User: The target is a DUF4125 family protein from Eubacteriales: MFGFKDEEERLKAVEDIIQKEWDMFQKVHNIGGRAGCQDDWNTFHIMRFSQYSAWNDFMIKSYANDTEEAISHGRNLVMEKYAFMMEFTDPLYYKRELESHMPVLDLEAMNMVEEISWYMVDCEKELADQYPKLARAGRPIEAGGDASGFTSVETYAKGELKTYSKNTLKLYLDYVRENRAAGKNLALMVRDTMVKMYGYRSIEDAENKL

The starting minibinder is: MTPEELWEETKEMEKRMLKEIDDVDDDDDDDDDDDDDDDDDARRKKAFLRFVLFERQTTILARVLNKGMVGGILAAR

The predicted pose of the binder on its target:
């Protein structure tokens, strides 16, 4: 697998992914109808774009293929993410009604999900120490915090990672290990991009103005 | 809390936060210099509050999925 020819080609791939995810998000069915966030493209785009801007080219290419394969097989990755999260938020219902219909992850894939999510949780803890006001705006960090009715960073991360192909998981795990060895914090990189897209000068600027 | 109760609480939270967003005072763009950074503070605050609202809405989606429809969709593949 090779990287993108230039930044323009990379950005086109990212925007194509986000559009596909937006279309999938429109088809997520809630008990009371549409959620307000399903009508907020600008916020959706900022959140997804900031995530992918922190990825390397190989991860973007692999995940672009995952979205194309999902569509060709009638799969909705966004709905699957929320369904996987139900293992944590409604485990009895998940086990009885959903699990047999979900994609099956083998032990290798599950181990990669666990290691990547551990890194993401650790990164969010560091972010919360440095930028507590920004952290309060987000989710609780660990799955134990789900008891308040809100899903955690950990639960969301695991739900999403379980929708990835094994190839994307392997590339992500390599990237996680590389960032960890270099002392880099992926959550900080994503959040810095996000606040700059909102017009703040930096993550520090946003924190000071909250 | 049942999924139905959580959904209704989320709609009430949505109403409250949308009012908060609408109440952000754009008059902060009255400025005494040409830099106009203060003029944009209200716009950035509205955008950030929309992020907070979005995040809070998405934190409950895994609990409020329409189970009959999700199960039917998954089973049909």

Expert: The structures and the effects of each swap are inferred from computer predictions, not measured.

User: The first mutant has D to A at position 41 and L to Q at position 74. Binder D41 forms a salt bridge with target K209, and L74 rests against target M79, H101 and M102. Is the predicted effect on affinity enhancing, neutral or detrimental?

Expert: Detrimental, by prediction, so the starting design remains the parent sequence. A41 loses the bridge and Q74 only grazes target H101. Either loss could be responsible.

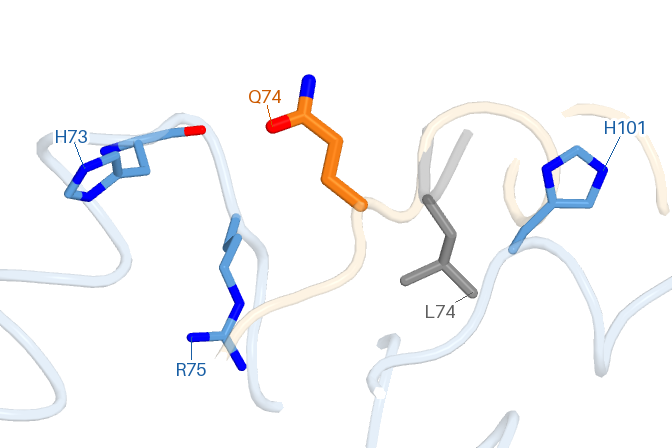
L to Q at position 74 near target H73, R75 and H101, with the old binder overlaid on the new pose (old side chain gray, new orange, target blue). Only one of the repeated predictions is pictured each time, with dashes for its possible hydrogen bonds; the text counts only contacts that most of the models share.

User: Take A to E at position 47, Q to G at position 57 and R to L at position 77. A47 touches target Y198, Q57 meets target G36 and C37, and R77 pairs with target E80. Does the binder bind more or less avidly?

Expert: Far less avidly, the prediction suggests. No reliable pose emerges, so contacts cannot explain it, though glycine generally destabilizes helices.

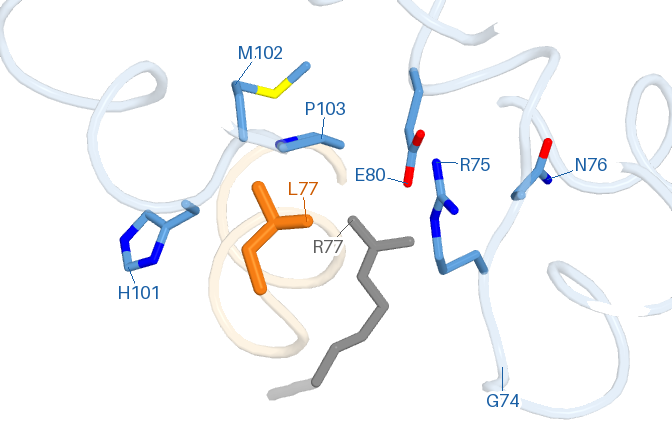
R to L at position 77, overlaid on the earlier pose near target R75, E80 and P103.

User: Binder T59 lies against target R139 and F150 and makes backbone hydrogen bonds with T151. Would T to Y at position 59 mature affinity?

Expert: No, it erodes predicted affinity. Y59 keeps those contacts and bonds to the target's G138 backbone, but binder W7 loses target I31 and binder R63 loses its bond to target D146. The bulky ring may disturb the wider fit.

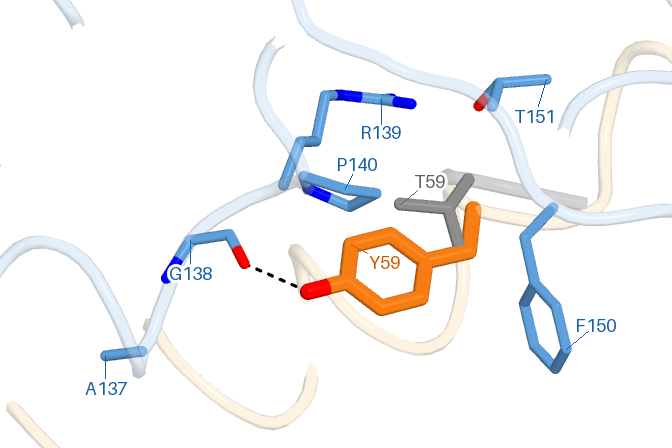
T to Y at position 59 beside target G138, R139, F150 and T151.

User: E14 grazes target G36, while F51 sits against target M47, M194 and Y198. Is a mutant with E to Q at position 14 and F to R at position 51 likely to gain or lose affinity?

Expert: It is predicted to lose affinity. Q14 changes little, while R51 keeps the ring's partners but approaches target R191. A positive charge probably suits neither that neighbor nor the greasy patch.

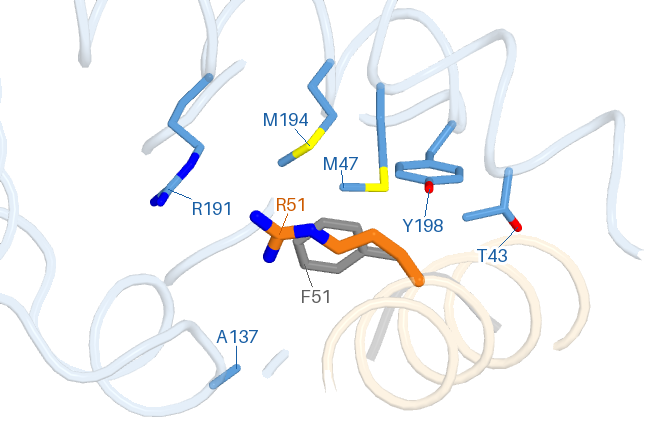
F to R at position 51 among target M47, R191, M194 and Y198.

User: I73, in the binder's third helix, touches target M79. Would I to Y at position 73 tighten or loosen the grip?

Expert: Tighten it, as modelled, and this becomes the parent sequence. Y73 retains M79 and hydrogen-bonds to target E80 and the N76 backbone. Tyrosine seems to suit this mixed surface, offering a ring for packing and a hydroxyl for polar partners.

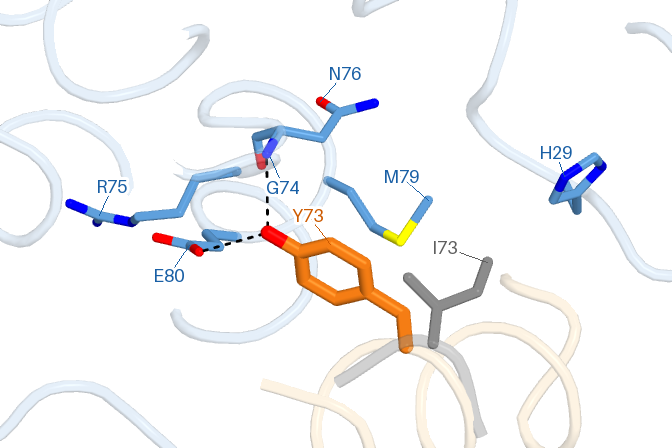
I to Y at position 73 beside target N76, M79 and E80.

User: F48 contacts target A137 and L210, and V70 contacts target M79. How would you classify F to M at position 48 with V to L at position 70?

Expert: As enhancing predicted affinity, so both carry forward. M48 lies against target Y198 and L210, while L70 extends to target A83 and L98. Leucine may fill that hydrophobic space better, but neither swap is tested alone.

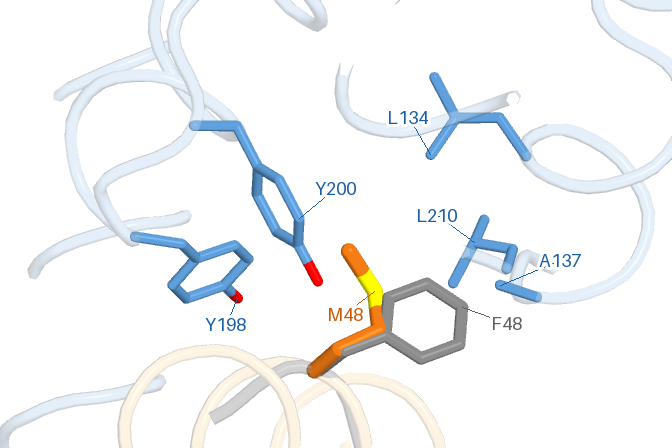
F to M at position 48 near target A137, Y198 and L210.

User: Consider R to Q at position 44, Q to L at position 57 and L to I at position 61. R44 touches target G199 and Y200 near K209, Q57 bonds to the target's C37 backbone, and L61 meets target F25 and Y82. Is binding more or less avid?

Expert: More avid, by prediction, and all three join the parent sequence. Q44 hydrogen-bonds to target G199, Y200 and K209, and binder D41 regains its bridge to K209. L57 gives up its bond but stays packed, and I61 keeps the same partners. Relief of charge repulsion is plausible, though the swaps aren't separated.

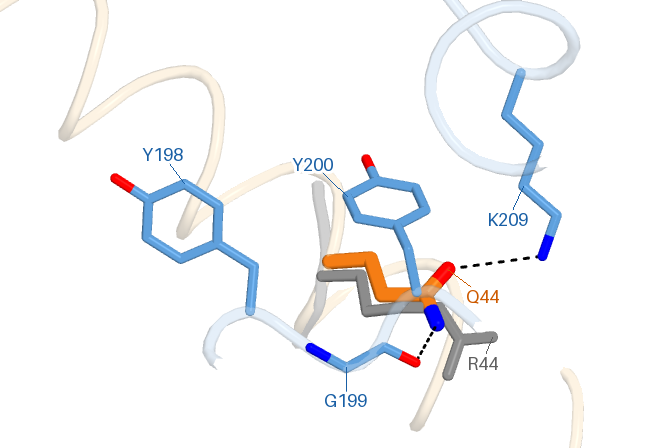
R to Q at position 44 beside target G199, Y200 and K209.

User: I60 brushes target G149, and loop residue N66 pairs backbones with target H29. Would I to L at position 60 with N to E at position 66 be affinity-maturing?

Expert: No, predicted affinity falls sharply. L60 remains peripheral, and E66 keeps the backbone bond while also touching target N30 and I31. The contacts don't explain the drop.

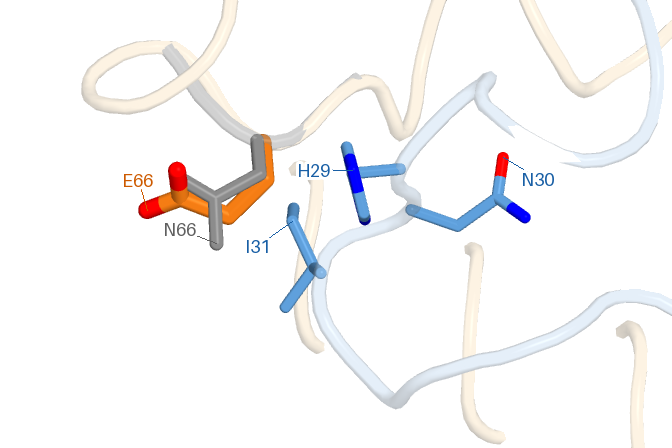
N to E at position 66 beside target H29, N30 and I31.

User: E55 touches target M47 and forms a salt bridge with R139, while L70 nestles among target M79, A83 and L98. Assess E to Q at position 55 with L to M at position 70: gain or loss?

Expert: A large loss of affinity is expected. M70 keeps the same neighbors, but neutral Q55 cannot form the bridge, and binder T59 loses a backbone bond to target T151. The missing charge probably contributes.

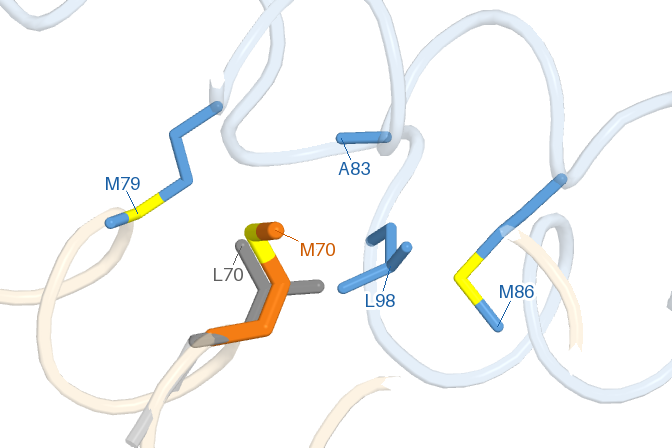
L to M at position 70 among target M79, A83, M86 and L98.

User: Binder K67 pairs with target D90 and leans on Y93. Would K to R at position 67 tighten or loosen the grip?

Expert: Neither, the prediction suggests, so lysine stays. R67 preserves both contacts, and although some are lost at binder positions 59 and 63, either positive side chain appears adequate.

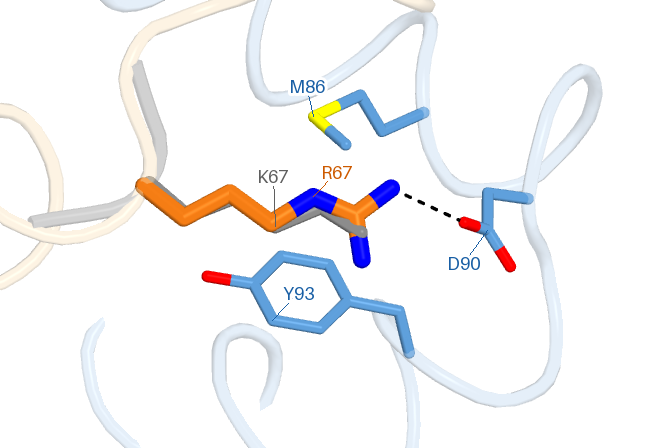
K to R at position 67 beside target D90 and Y93.

User: K11 grazes target R34, D41 pairs with target K209, and L65 touches target Y82 and M86. Classify the combination of K to E at position 11, D to Y at position 41 and L to W at position 65.

Expert: Strongly detrimental to predicted affinity. E11 and Y41 find no stable partners. W65 adds target V28 and M79, while binder L70 loses M79. Crowding or the broken salt bridge could outweigh the extra packing.

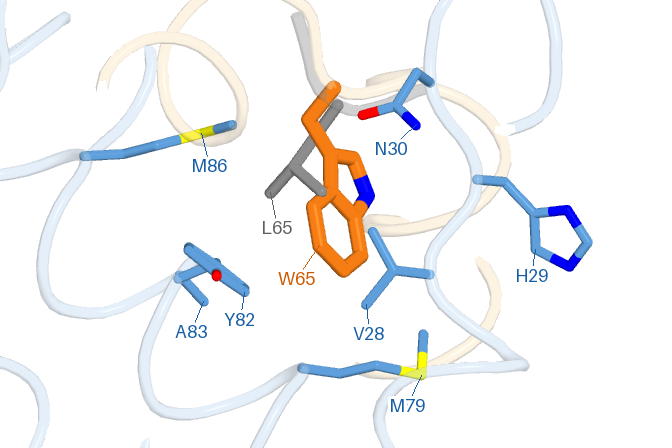
L to W at position 65 near target V28, M79, Y82 and M86.

User: W7 lies along the target loop from N30 to A35, and F54 sits among target C37, D40, T43, F44 and M47. After W to F at position 7 and F to Y at position 54, is binding more or less avid?

Expert: Much less avid, as computed. F7 covers less of the loop, and Y54 loses D40. The smaller ring, the added hydroxyl or both may be responsible.

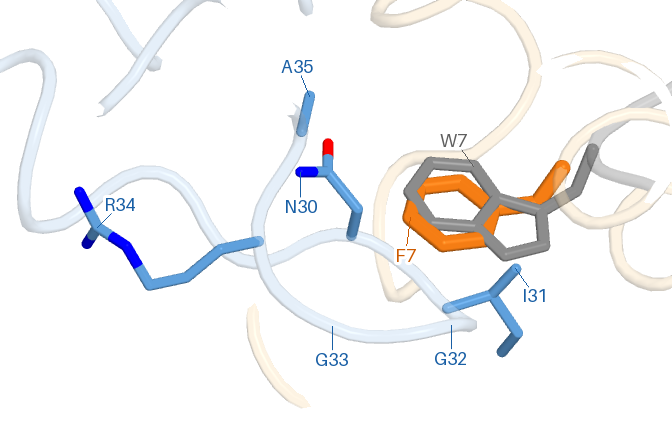
W to F at position 7 along target N30 to A35.

User: Would F to Y at position 54 mature affinity alongside L to V at position 74? F54 occupies that same pocket, and L74 touches target H101 and M102.

Expert: No, it greatly erodes predicted affinity. Y54 again loses target D40, and the shorter V74 scarcely reaches H101. The pocket may disfavor a hydroxyl, but lost packing at position 74 could matter too.

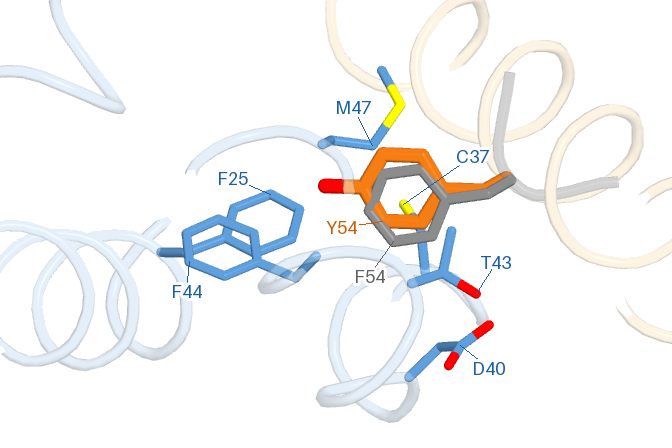
F to Y at position 54 among target C37, D40, T43, F44 and M47.

User: Assess E to Q at position 55 alone, where the glutamate pairs with target R139. Is affinity likely to rise or fall?

Expert: It is predicted to fall. Q55 only skims target M47 and A137 to R139, which points to the salt bridge being valuable. The drop is smaller than when methionine also occupies position 70, suggesting that swap carries its own cost.

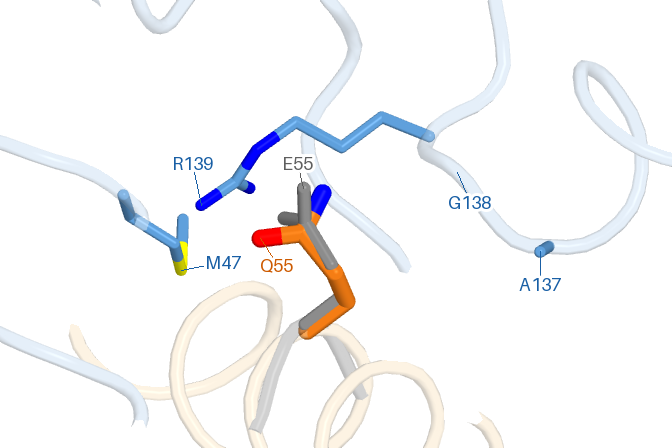
E to Q at position 55 near target M47, A137, G138 and R139.

User: R63 touches target T89 and G149 and bonds to the D146 backbone, while L74 meets target H101 and M102. Would R to Y at position 63 with L to P at position 74 tighten or loosen the grip?

Expert: Loosen it considerably, as modelled. Y63 finds new bonds to the target backbone at A147 and F150, but P74 trades leucine's partners for target G74. Proline may also distort the binder's third helix.

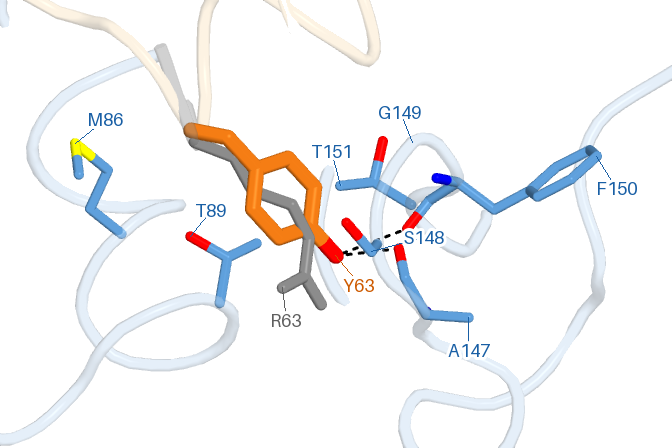
R to Y at position 63 near target T89 and A147 to F150.

User: F54 fills the pocket around target F44, and M69 touches target H29. Classify F to L at position 54 with M to Q at position 69.

Expert: Strongly detrimental, by prediction. The binder's placement is too uncertain to read contacts from. Losing the aromatic ring is one possible cause.

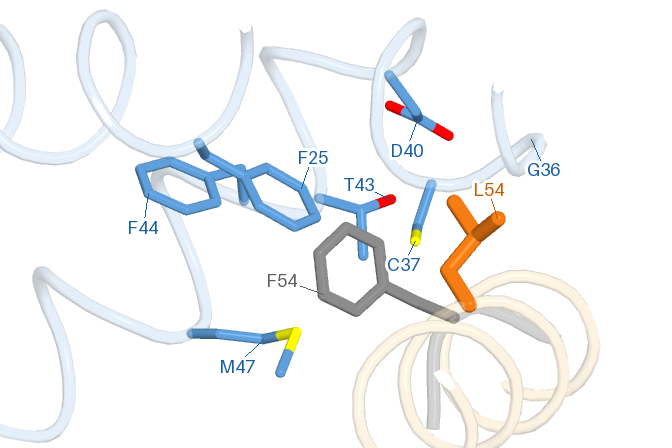
F to L at position 54 near target C37, F44 and M47.

User: W7 covers target N30 to A35, and Y73 bonds to target N76 and E80. After W to F at position 7 and Y to M at position 73, is binding more or less avid?

Expert: Far less avid, the prediction indicates. F7 again spans less of the loop, and M73 touches target E80 and M102 without tyrosine's hydrogen bonds. Both losses plausibly contribute.

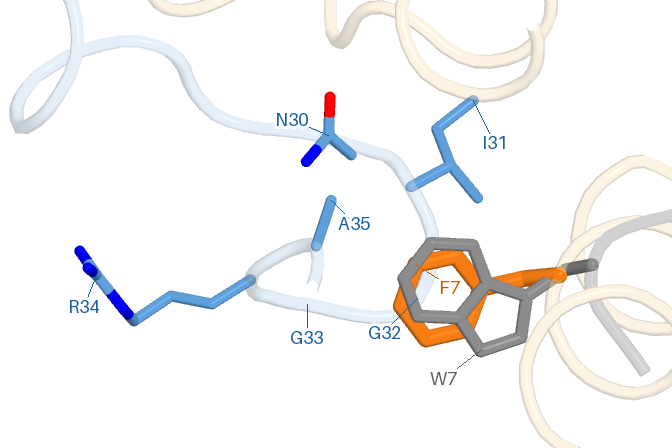
W to F at position 7 beside target N30 to A35.

User: T59 contacts target R139, F150 and T151, and A62 contacts target M85 and T89. Would T to S at position 59 with A to P at position 62 be affinity-maturing?

Expert: Yes, it matures predicted affinity, and both swaps are kept. S59 lets go of R139 but preserves the backbone bonds to T151. P62 adds packing against target Y82, T89 and T151. Proline often disrupts helices, yet its ring seems to fit here, though serine may share the credit.

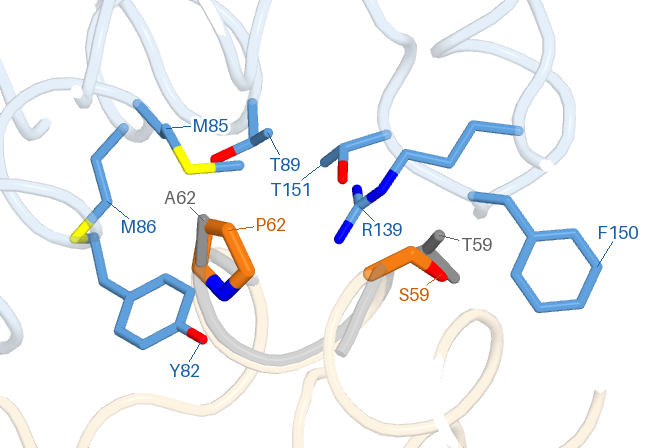
T to S at position 59 and A to P at position 62 near target Y82, M85, T89, F150 and T151.

User: Which design is best overall?

Expert: The one carrying Q44, M48, L57, S59, I61, P62, L70 and Y73. It has a confidently modelled interface and is predicted to bind far better than the starting design: MTPEELWEETKEMEKRMLKEIDDVDDDDDDDDDDDDDDDDDARQKKAMLRFVLFERLTSIIPRVLNKGMLGGYLAAR

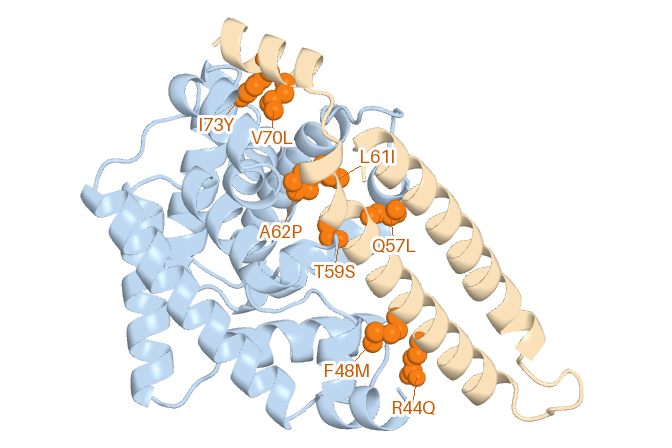
The final complex, with the target pale blue, the binder pale orange and the changed side chains as orange spheres.

User: What does this target want from a binder?

Expert: The predictions favor aromatic anchors: tryptophan at position 7 along the target's N30 to A35 loop, and phenylalanines at 51 and 54 around target M47. In the third helix, they favor leucines at 70 and 74 and a hydrogen-bonding tyrosine at 73. Compact residues suit 59 and 62, and the backbone at 59, 64 and 66 pairs with target loops.

They also favor complementary charges: glutamate at 55 for target R139, probably aspartate at 41 with a neutral polar residue at 44 for target K209, and lysine or arginine at 67 for target D90.

They disfavor bulk at 59 and losing the charge at 55. With less certainty, since these swaps come only in combination, they also disfavor a smaller ring at 7, positive charge at 51, tyrosine or leucine at 54, and a polar residue, shorter side chain or proline at 74.